User: What is the target?

Expert: It is a protein from Luteibacter yeojuensis containing an antitoxin Xre/MbcA/ParS-like toxin-binding domain, and the sequence may cover only that domain.

User: Here is the target: MDMLAVLDQASRIDPDRGRVYRWYADDPIAGLGDRTAADLVRAGETSRLLALLREIEAAERSARHVRGK

And the starting nanobody: EVQLLESGGGLVQAGDSLRLSCAASGRSLENYNMGWFRQAPGKEREFVAAIKPARGTTYYADSVKGRFTISRDNAKNTVYLQMNSLKPEDTAIYYCAARVILRSSGIRDPEYYKYWGQGTQVTVSS

Backbone model:
Amino acid sequence: MDMLAVLDQASRIDPDRGRVYRWYADDPIAGLGDRTAADLVRAGETSRLLALLREIEAAERSARHVRGK
Amino acid sequence: EVQLLESGGGLVQAGDSLRLSCAASGRSLENYNMGWFRQAPGKEREFVAAIKPARGTTYYADSVKGRFTISRDNAKNTVYLQMNSLKPEDTAIYYCAARVILRSSGIRDPEYYKYWGQGTQVTVSS
Repeated sequence: MDMLAVLDQASRIDPDRGRVYRWYADDPIAGLGDRTAADLVRAGETSRLLALLREIEAAERSARHVRGK
Repeated sequence: EVQLLESGGGLVQAGDSLRLSCAASGRSLENYNMGWFRQAPGKEREFVAAIKPARGTTYYADSVKGRFTISRDNAKNTVYLQMNSLKPEDTAIYYCAARVILRSSGIRDPEYYKYWGQGTQVTVSS
């Protein structure tokens, strides 16, 4: 359940399911103590991770550029 | 909101070294991919180097590989570009840029970066 919630939130940022799964399992998150998403879920810190992902999603939406216009 | 300020540029001779700094305010850089780009007069902005926030994974343009080193100090909220063996072709305005983490694709593309500094001039004379 917690894993699925994290994967769903991350997919809003990167729709490629393979990259999101590899990120979940393999990519340390510097702002959360160099732990992977999987580590954070195992440690019961899913809420902190989801909050970070929501911030990332918001920043990515703001960063979008309209090219050539 | 992230504000970036570059420093350390100047006029140097070919073969010299310079270290550029990019100080950030507003938010911690620990969740940001950071990049350096440069633009010479009359040319398009080009990728120089980038660094991921975790484990220090780095990327370099072929033209600077082996001569330039990007690094970050999260405690000082600062990113550096050490430029060794400078050439006249390195003359440009150098820009620091930031984008939030998740995926590494597009890290070389200036359109993926939201926050930009105002630039610091580097001039390398023969």

Where is the site?

Expert: It spans target helices and loops, roughly Ala10 to Asp34 and Leu52 to Arg67. Numbering is sequential along each chain, not an antibody scheme. All structures and outcomes here are computed predictions, untested by experiment. Each variant alters the parent, the best binder so far.

User: Is the L102G, Y113S variant predicted to bind more strongly or more weakly?

Expert: More weakly. Both changes shrink CDR3 side chains, but neither design docks convincingly, so contacts cannot explain it.

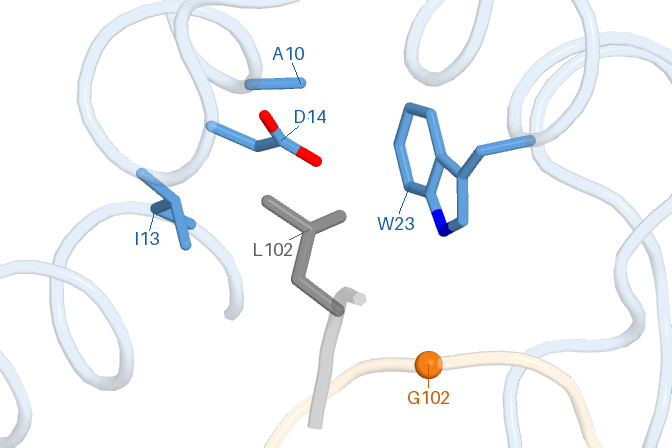
L102G near target Ala10, Ile13, Asp14 and Trp23, with the old side chain gray, the new orange and target residues blue. These views use one predicted model apiece and draw its polar contacts as dashes; a bond that most other predictions lack is treated as absent in the text.

User: What is the expected outcome of L102D with R103K?

Expert: Likely impaired binding. CDR3 trades a hydrophobic residue for an acid and swaps one base for another, again without a reliable pose to interpret.

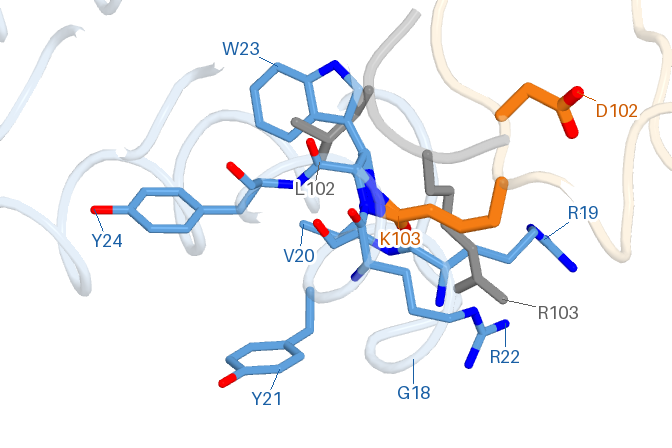
L102D and R103K near target Gly18 to Tyr24, with the parent laid onto the new pose.

User: Do R99L and V100N weaken predicted binding?

Expert: No, they strengthen it greatly, and this variant becomes the parent. A credible pose appears, with CDR3's Asn100 resting against target Ile56 and hydrogen-bonding to Glu60, a natural partner for an amide. Leu99 makes no consistent contact, though it could help shape the loop.

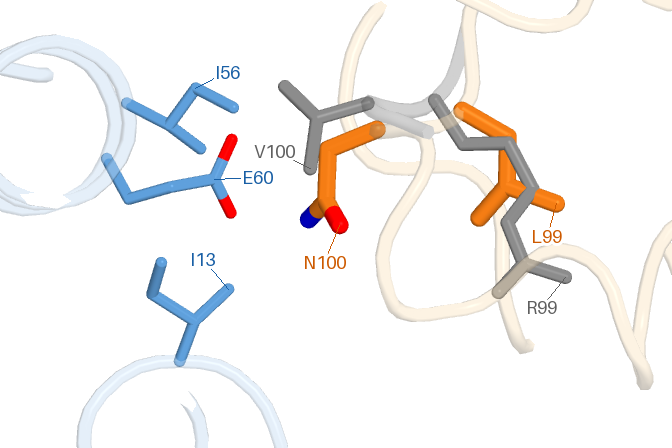
V100N and R99L near target Ile13, Ile56 and Glu60, with the parent laid onto the new pose.

User: Would K52L with L102W make a better or worse binder?

Expert: A much worse one, by prediction, with no dependable pose. In the parent, CDR2's Lys52 only grazes target Asp27, while Leu102 nestles against target Ala10, Ile13 and Trp23. Tryptophan may be too large for that hydrophobic patch.

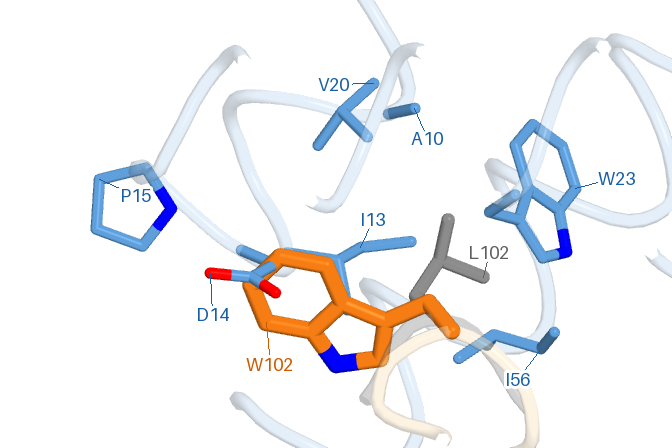
L102W near target Ala10, Ile13 and Trp23, with the variant laid onto the parent's pose.

User: N100V with Y112E: stronger or weaker?

Expert: Weaker, as modelled. Val100 touches target Ile56 and Glu60 but cannot keep asparagine's hydrogen bond. CDR3's Glu112 forms a salt bridge with target Arg19, which tyrosine only brushed, apparently without making up the loss.

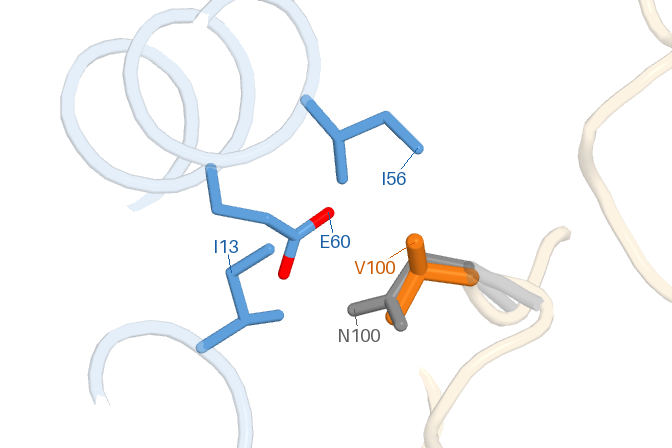
N100V near target Ile13, Ile56 and Glu60.

User: How should R27M with P53E compare with the parent?

Expert: Binding is likely impaired. CDR1's residue 27 loses contact with target Ala59. In CDR2, Glu53 meets target Ile29 and Ala30 and hydrogen-bonds to the latter's backbone, where proline hardly reached. However, binder Glu30 leaves target Gly31 and Asn100 leaves target Ile56, suggesting a shifted fit.

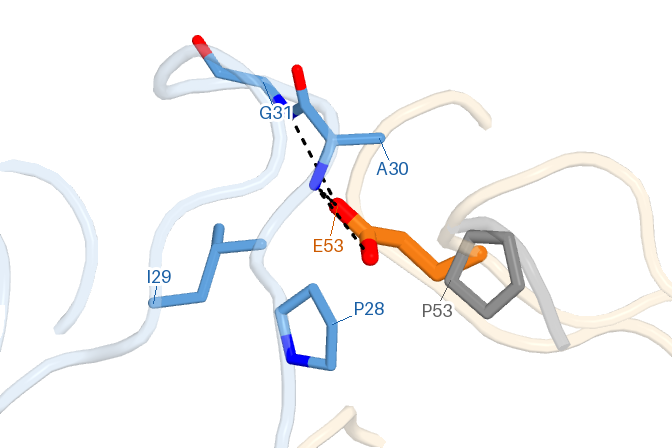
P53E near target Pro28, Ile29, Ala30 and Gly31.

User: Do P53A and K114R weaken it?

Expert: No, predicted binding is about equal, and the parent stays. Alanine, like proline, just skims target Ala30. CDR3's Arg114 still lies against target Glu60 but lacks lysine's hydrogen bond to its backbone, so that bond seems dispensable.

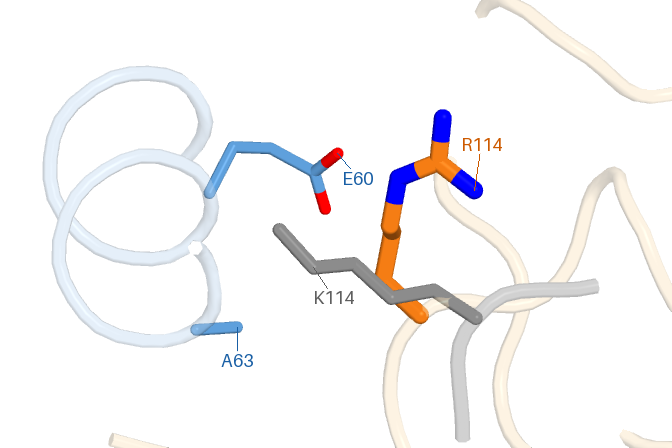
K114R near target Glu60 and Ala63.

User: Is I101S with Y115F better or worse?

Expert: Predicted worse. In CDR3, Ile101 sits against target Ile29 and Ile56, whereas small, polar serine makes only glancing contacts. Phe115 touches target Ala59, Glu60 and Ala63 but lacks the hydroxyl that bonded to Glu60. Binder Glu30 also loses target Gly31. Either change could be responsible.

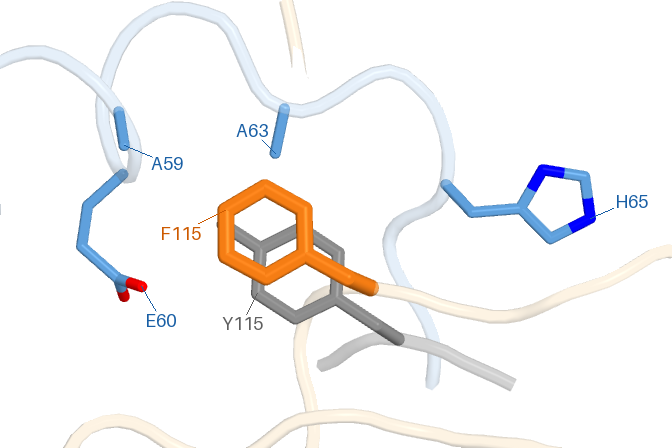
Y115F near target Ala59, Glu60, Ala63 and His65.

User: Stronger or weaker for R55Y with L102T?

Expert: Far weaker in the prediction, and the pose becomes uncertain. CDR2's Arg55 leans on target Pro28 in the parent. Threonine, shorter and more polar than leucine, probably covers the target's Ile13 and Trp23 poorly.

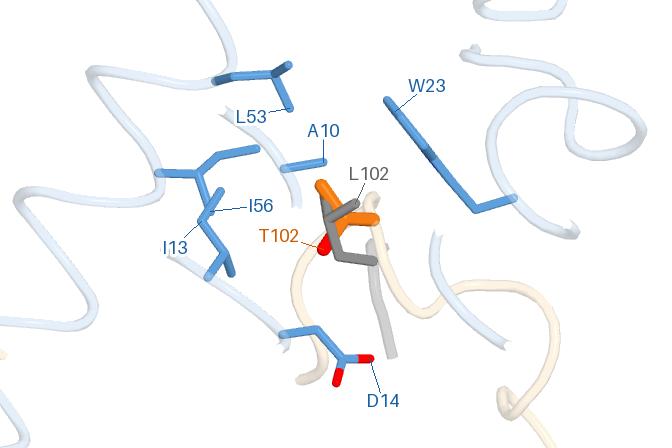
L102T near target Ala10, Ile13 and Trp23.

User: What is expected from R27I with P53M?

Expert: Likely comparable binding, so the parent is kept. Ile27 touches target Ala59 more lightly than arginine does, and Met53 grazes target Ala30 as proline does. Neither position appears to contribute much.

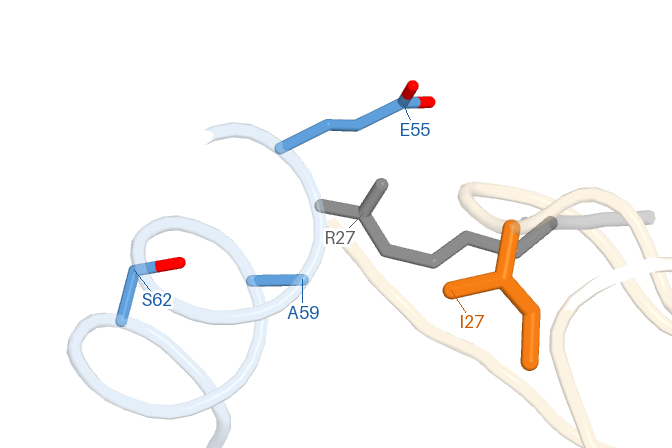
R27I near target Glu55, Ala59 and Ser62.

User: Are K114A and Y115H predicted to weaken binding?

Expert: No, they strengthen it, giving a new parent. Ala114 gives up lysine's contacts with target Glu60 but makes a backbone hydrogen bond with target Arg67. His115 keeps a hydrogen bond to Glu60 and settles against target Ala59, perhaps because its smaller polar ring fits well. Binder Arg27 also gains target Glu55, while binder Arg55 loses target Pro28.

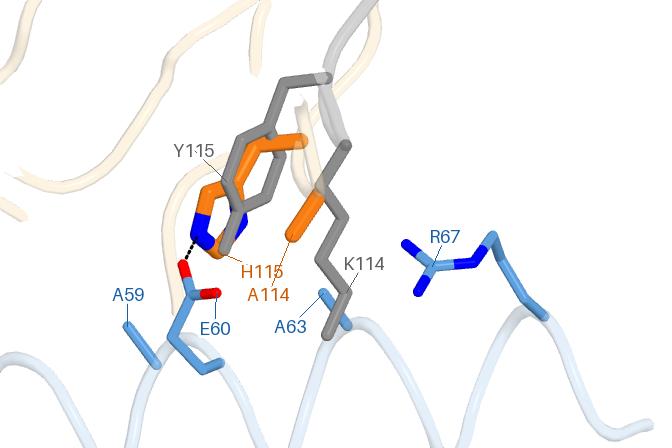
Y115H and K114A near target Ala59, Glu60, Ala63 and Arg67.

User: Better or worse with P53W and R55E?

Expert: Worse, as computed. The faint CDR2 contacts with target Ala30 and Asp34 vanish. Leu102 gains target Leu53, but Asn31 loses its hydrogen bond to the backbone of target Gly31, and Ile101 loses target Ile56. Added bulk or the reversed charge may displace the binder.

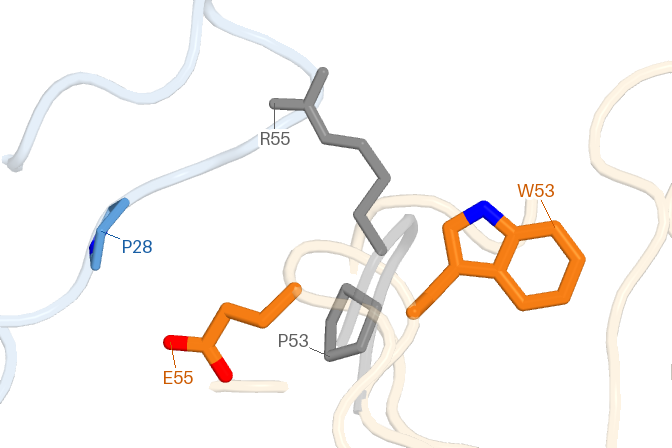
P53W and R55E near target Pro28, with the parent laid onto the new pose.

User: Is the N31L, L102S variant stronger or weaker?

Expert: Predicted far weaker, with no trustworthy pose. CDR1's Asn31 touches target Leu52 and bonds to the Gly31 backbone, a bond leucine's side chain cannot make. Ser102 offers little to the target's hydrophobic patch. Both losses may matter.

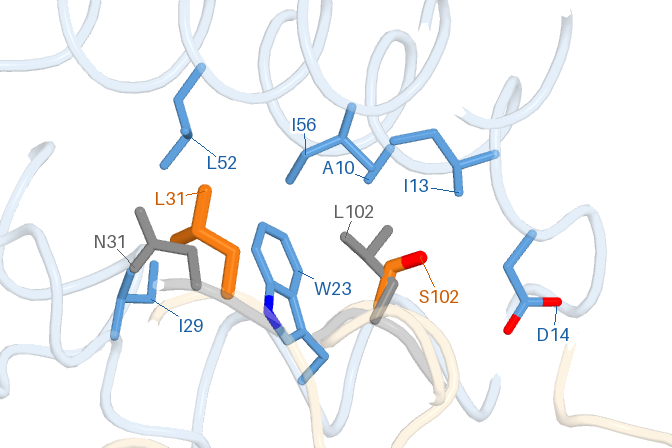
L102S and N31L near target Ile13, Trp23, Ile29 and Leu52.

User: How should R27V with G106L compare?

Expert: Binding is likely much improved, and this becomes the parent. Val27 drops arginine's contacts with target Glu55 and Ala59, including a backbone hydrogen bond. CDR3's Leu106 lies against target Arg19, where glycine made no lasting contact. Leucine suits the nonpolar stretch of an arginine side chain, a plausible source of the gain, though neither change appears alone.

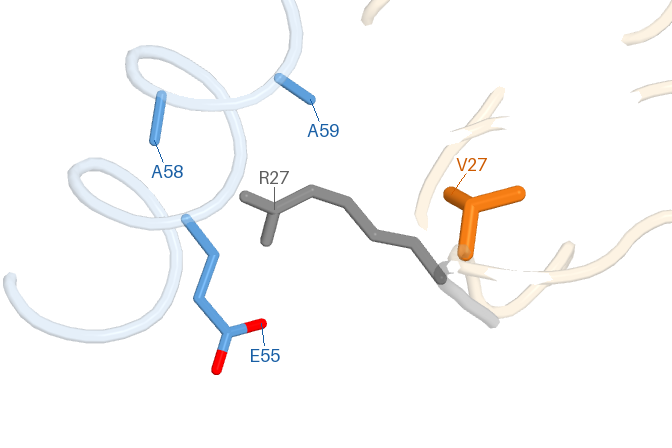
R27V near target Glu55, Ala58 and Ala59.

User: Do L102F and S104I weaken it?

Expert: Yes, predicted binding falls sharply. Phe102 extends beyond target Ile13 and Trp23 to Ala10, Asp14, Val20 and Leu53, while Ile104, like serine, stays peripheral near target Asp27. Ile101 gains target Trp23 but loses Ile29, Asn100 loses target Ile56, and Arg103 loses target Asp14. The ring may push its CDR3 neighbours out of place.

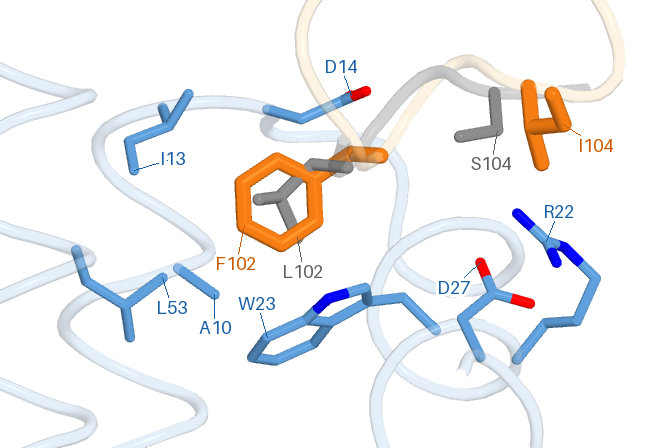
L102F and S104I near target Ile13, Asp14, Trp23 and Asp27.

User: Would N100W with I101L be better or worse?

Expert: Much worse, by prediction. Trp100 reaches target Ile13, Leu53 and Ile56 but forfeits the Glu60 hydrogen bond. Leu101 meets target Trp23 instead of Ile29 and Ile56. Extra hydrophobic bulk seems a poor substitute for the parent's fit.

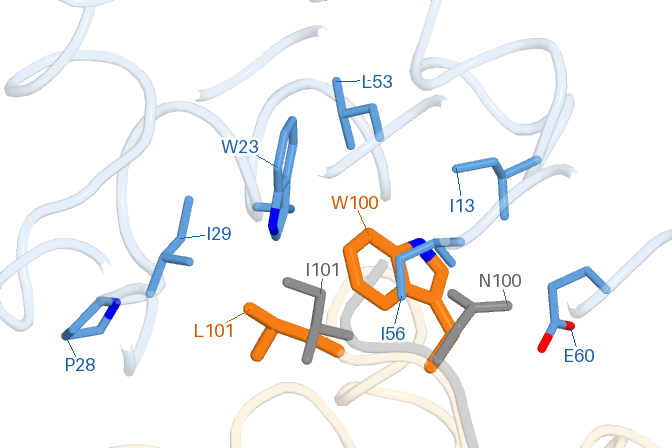
N100W and I101L near target Ile13, Trp23, Ile29, Ile56 and Glu60.

User: Stronger or weaker with Y32R and L102M?

Expert: Weaker, as modelled. CDR1's Arg32 forms a salt bridge with target Glu55, where tyrosine only skimmed Ile56 and Ala59. Met102 adds target Ala10 and Leu53 to leucine's contacts. Yet His115 trades its bond to target Glu60 for one to the Ala59 backbone, which may outweigh those gains.

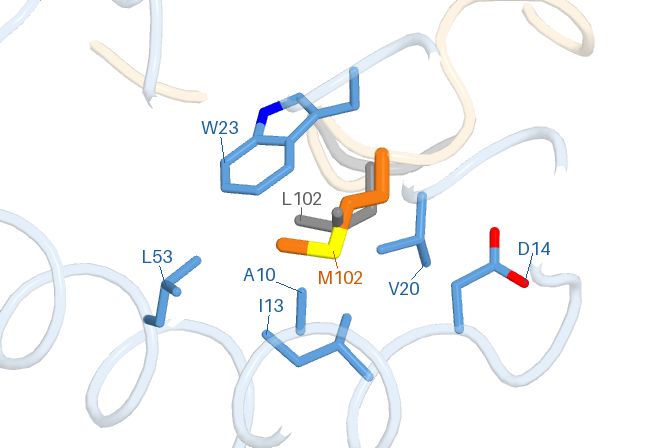
L102M near target Ala10, Ile13, Trp23 and Leu53.

User: Which design is best overall?

Expert: The one carrying R27V, R99L, V100N, G106L, K114A and Y115H, which has a confidently modelled interface and is predicted to bind far better than the start.

Its sequence is: EVQLLESGGGLVQAGDSLRLSCAASGVSLENYNMGWFRQAPGKEREFVAAIKPARGTTYYADSVKGRFTISRDNAKNTVYLQMNSLKPEDTAIYYCAALNILRSSLIRDPEYYAHWGQGTQVTVSS

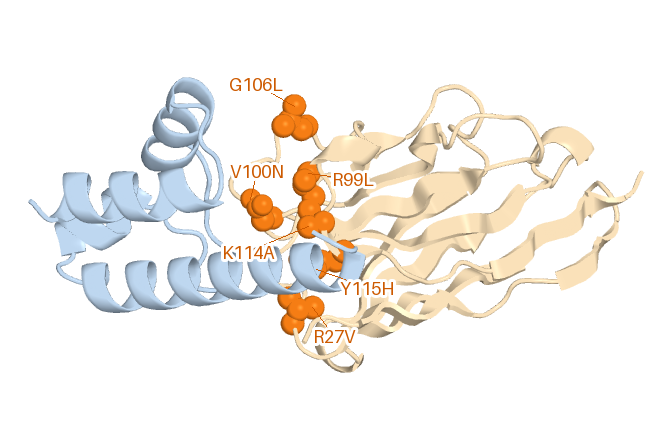
The final complex, with the target pale blue, the binder pale orange and side chains that differ from the start as orange spheres.

User: What does this target want from a binder?

Expert: The predictions favor an interface led by CDR3, with medium-sized hydrophobic side chains: Ile101 against target Ile29 and Ile56, Leu102 against target Ile13 and Trp23, and Leu106 along target Arg19. They also favor hydrogen-bond donors for target Glu60, supplied by Asn100 and His115. Arg103 pairs with target Asp14, despite lying near the like-charged Arg19. At the edge, binder Glu30, Asn31 and Ala54 touch target Gly31, Leu52 and Pro28, respectively.

The predictions argue against removing those donors or replacing Leu102, since every variant that does so fares worse, though always alongside a second change. Positions 27 and 53 tolerate some uncharged replacements. New salt bridges or broader contacts do not appear to help when existing interactions are lost with them.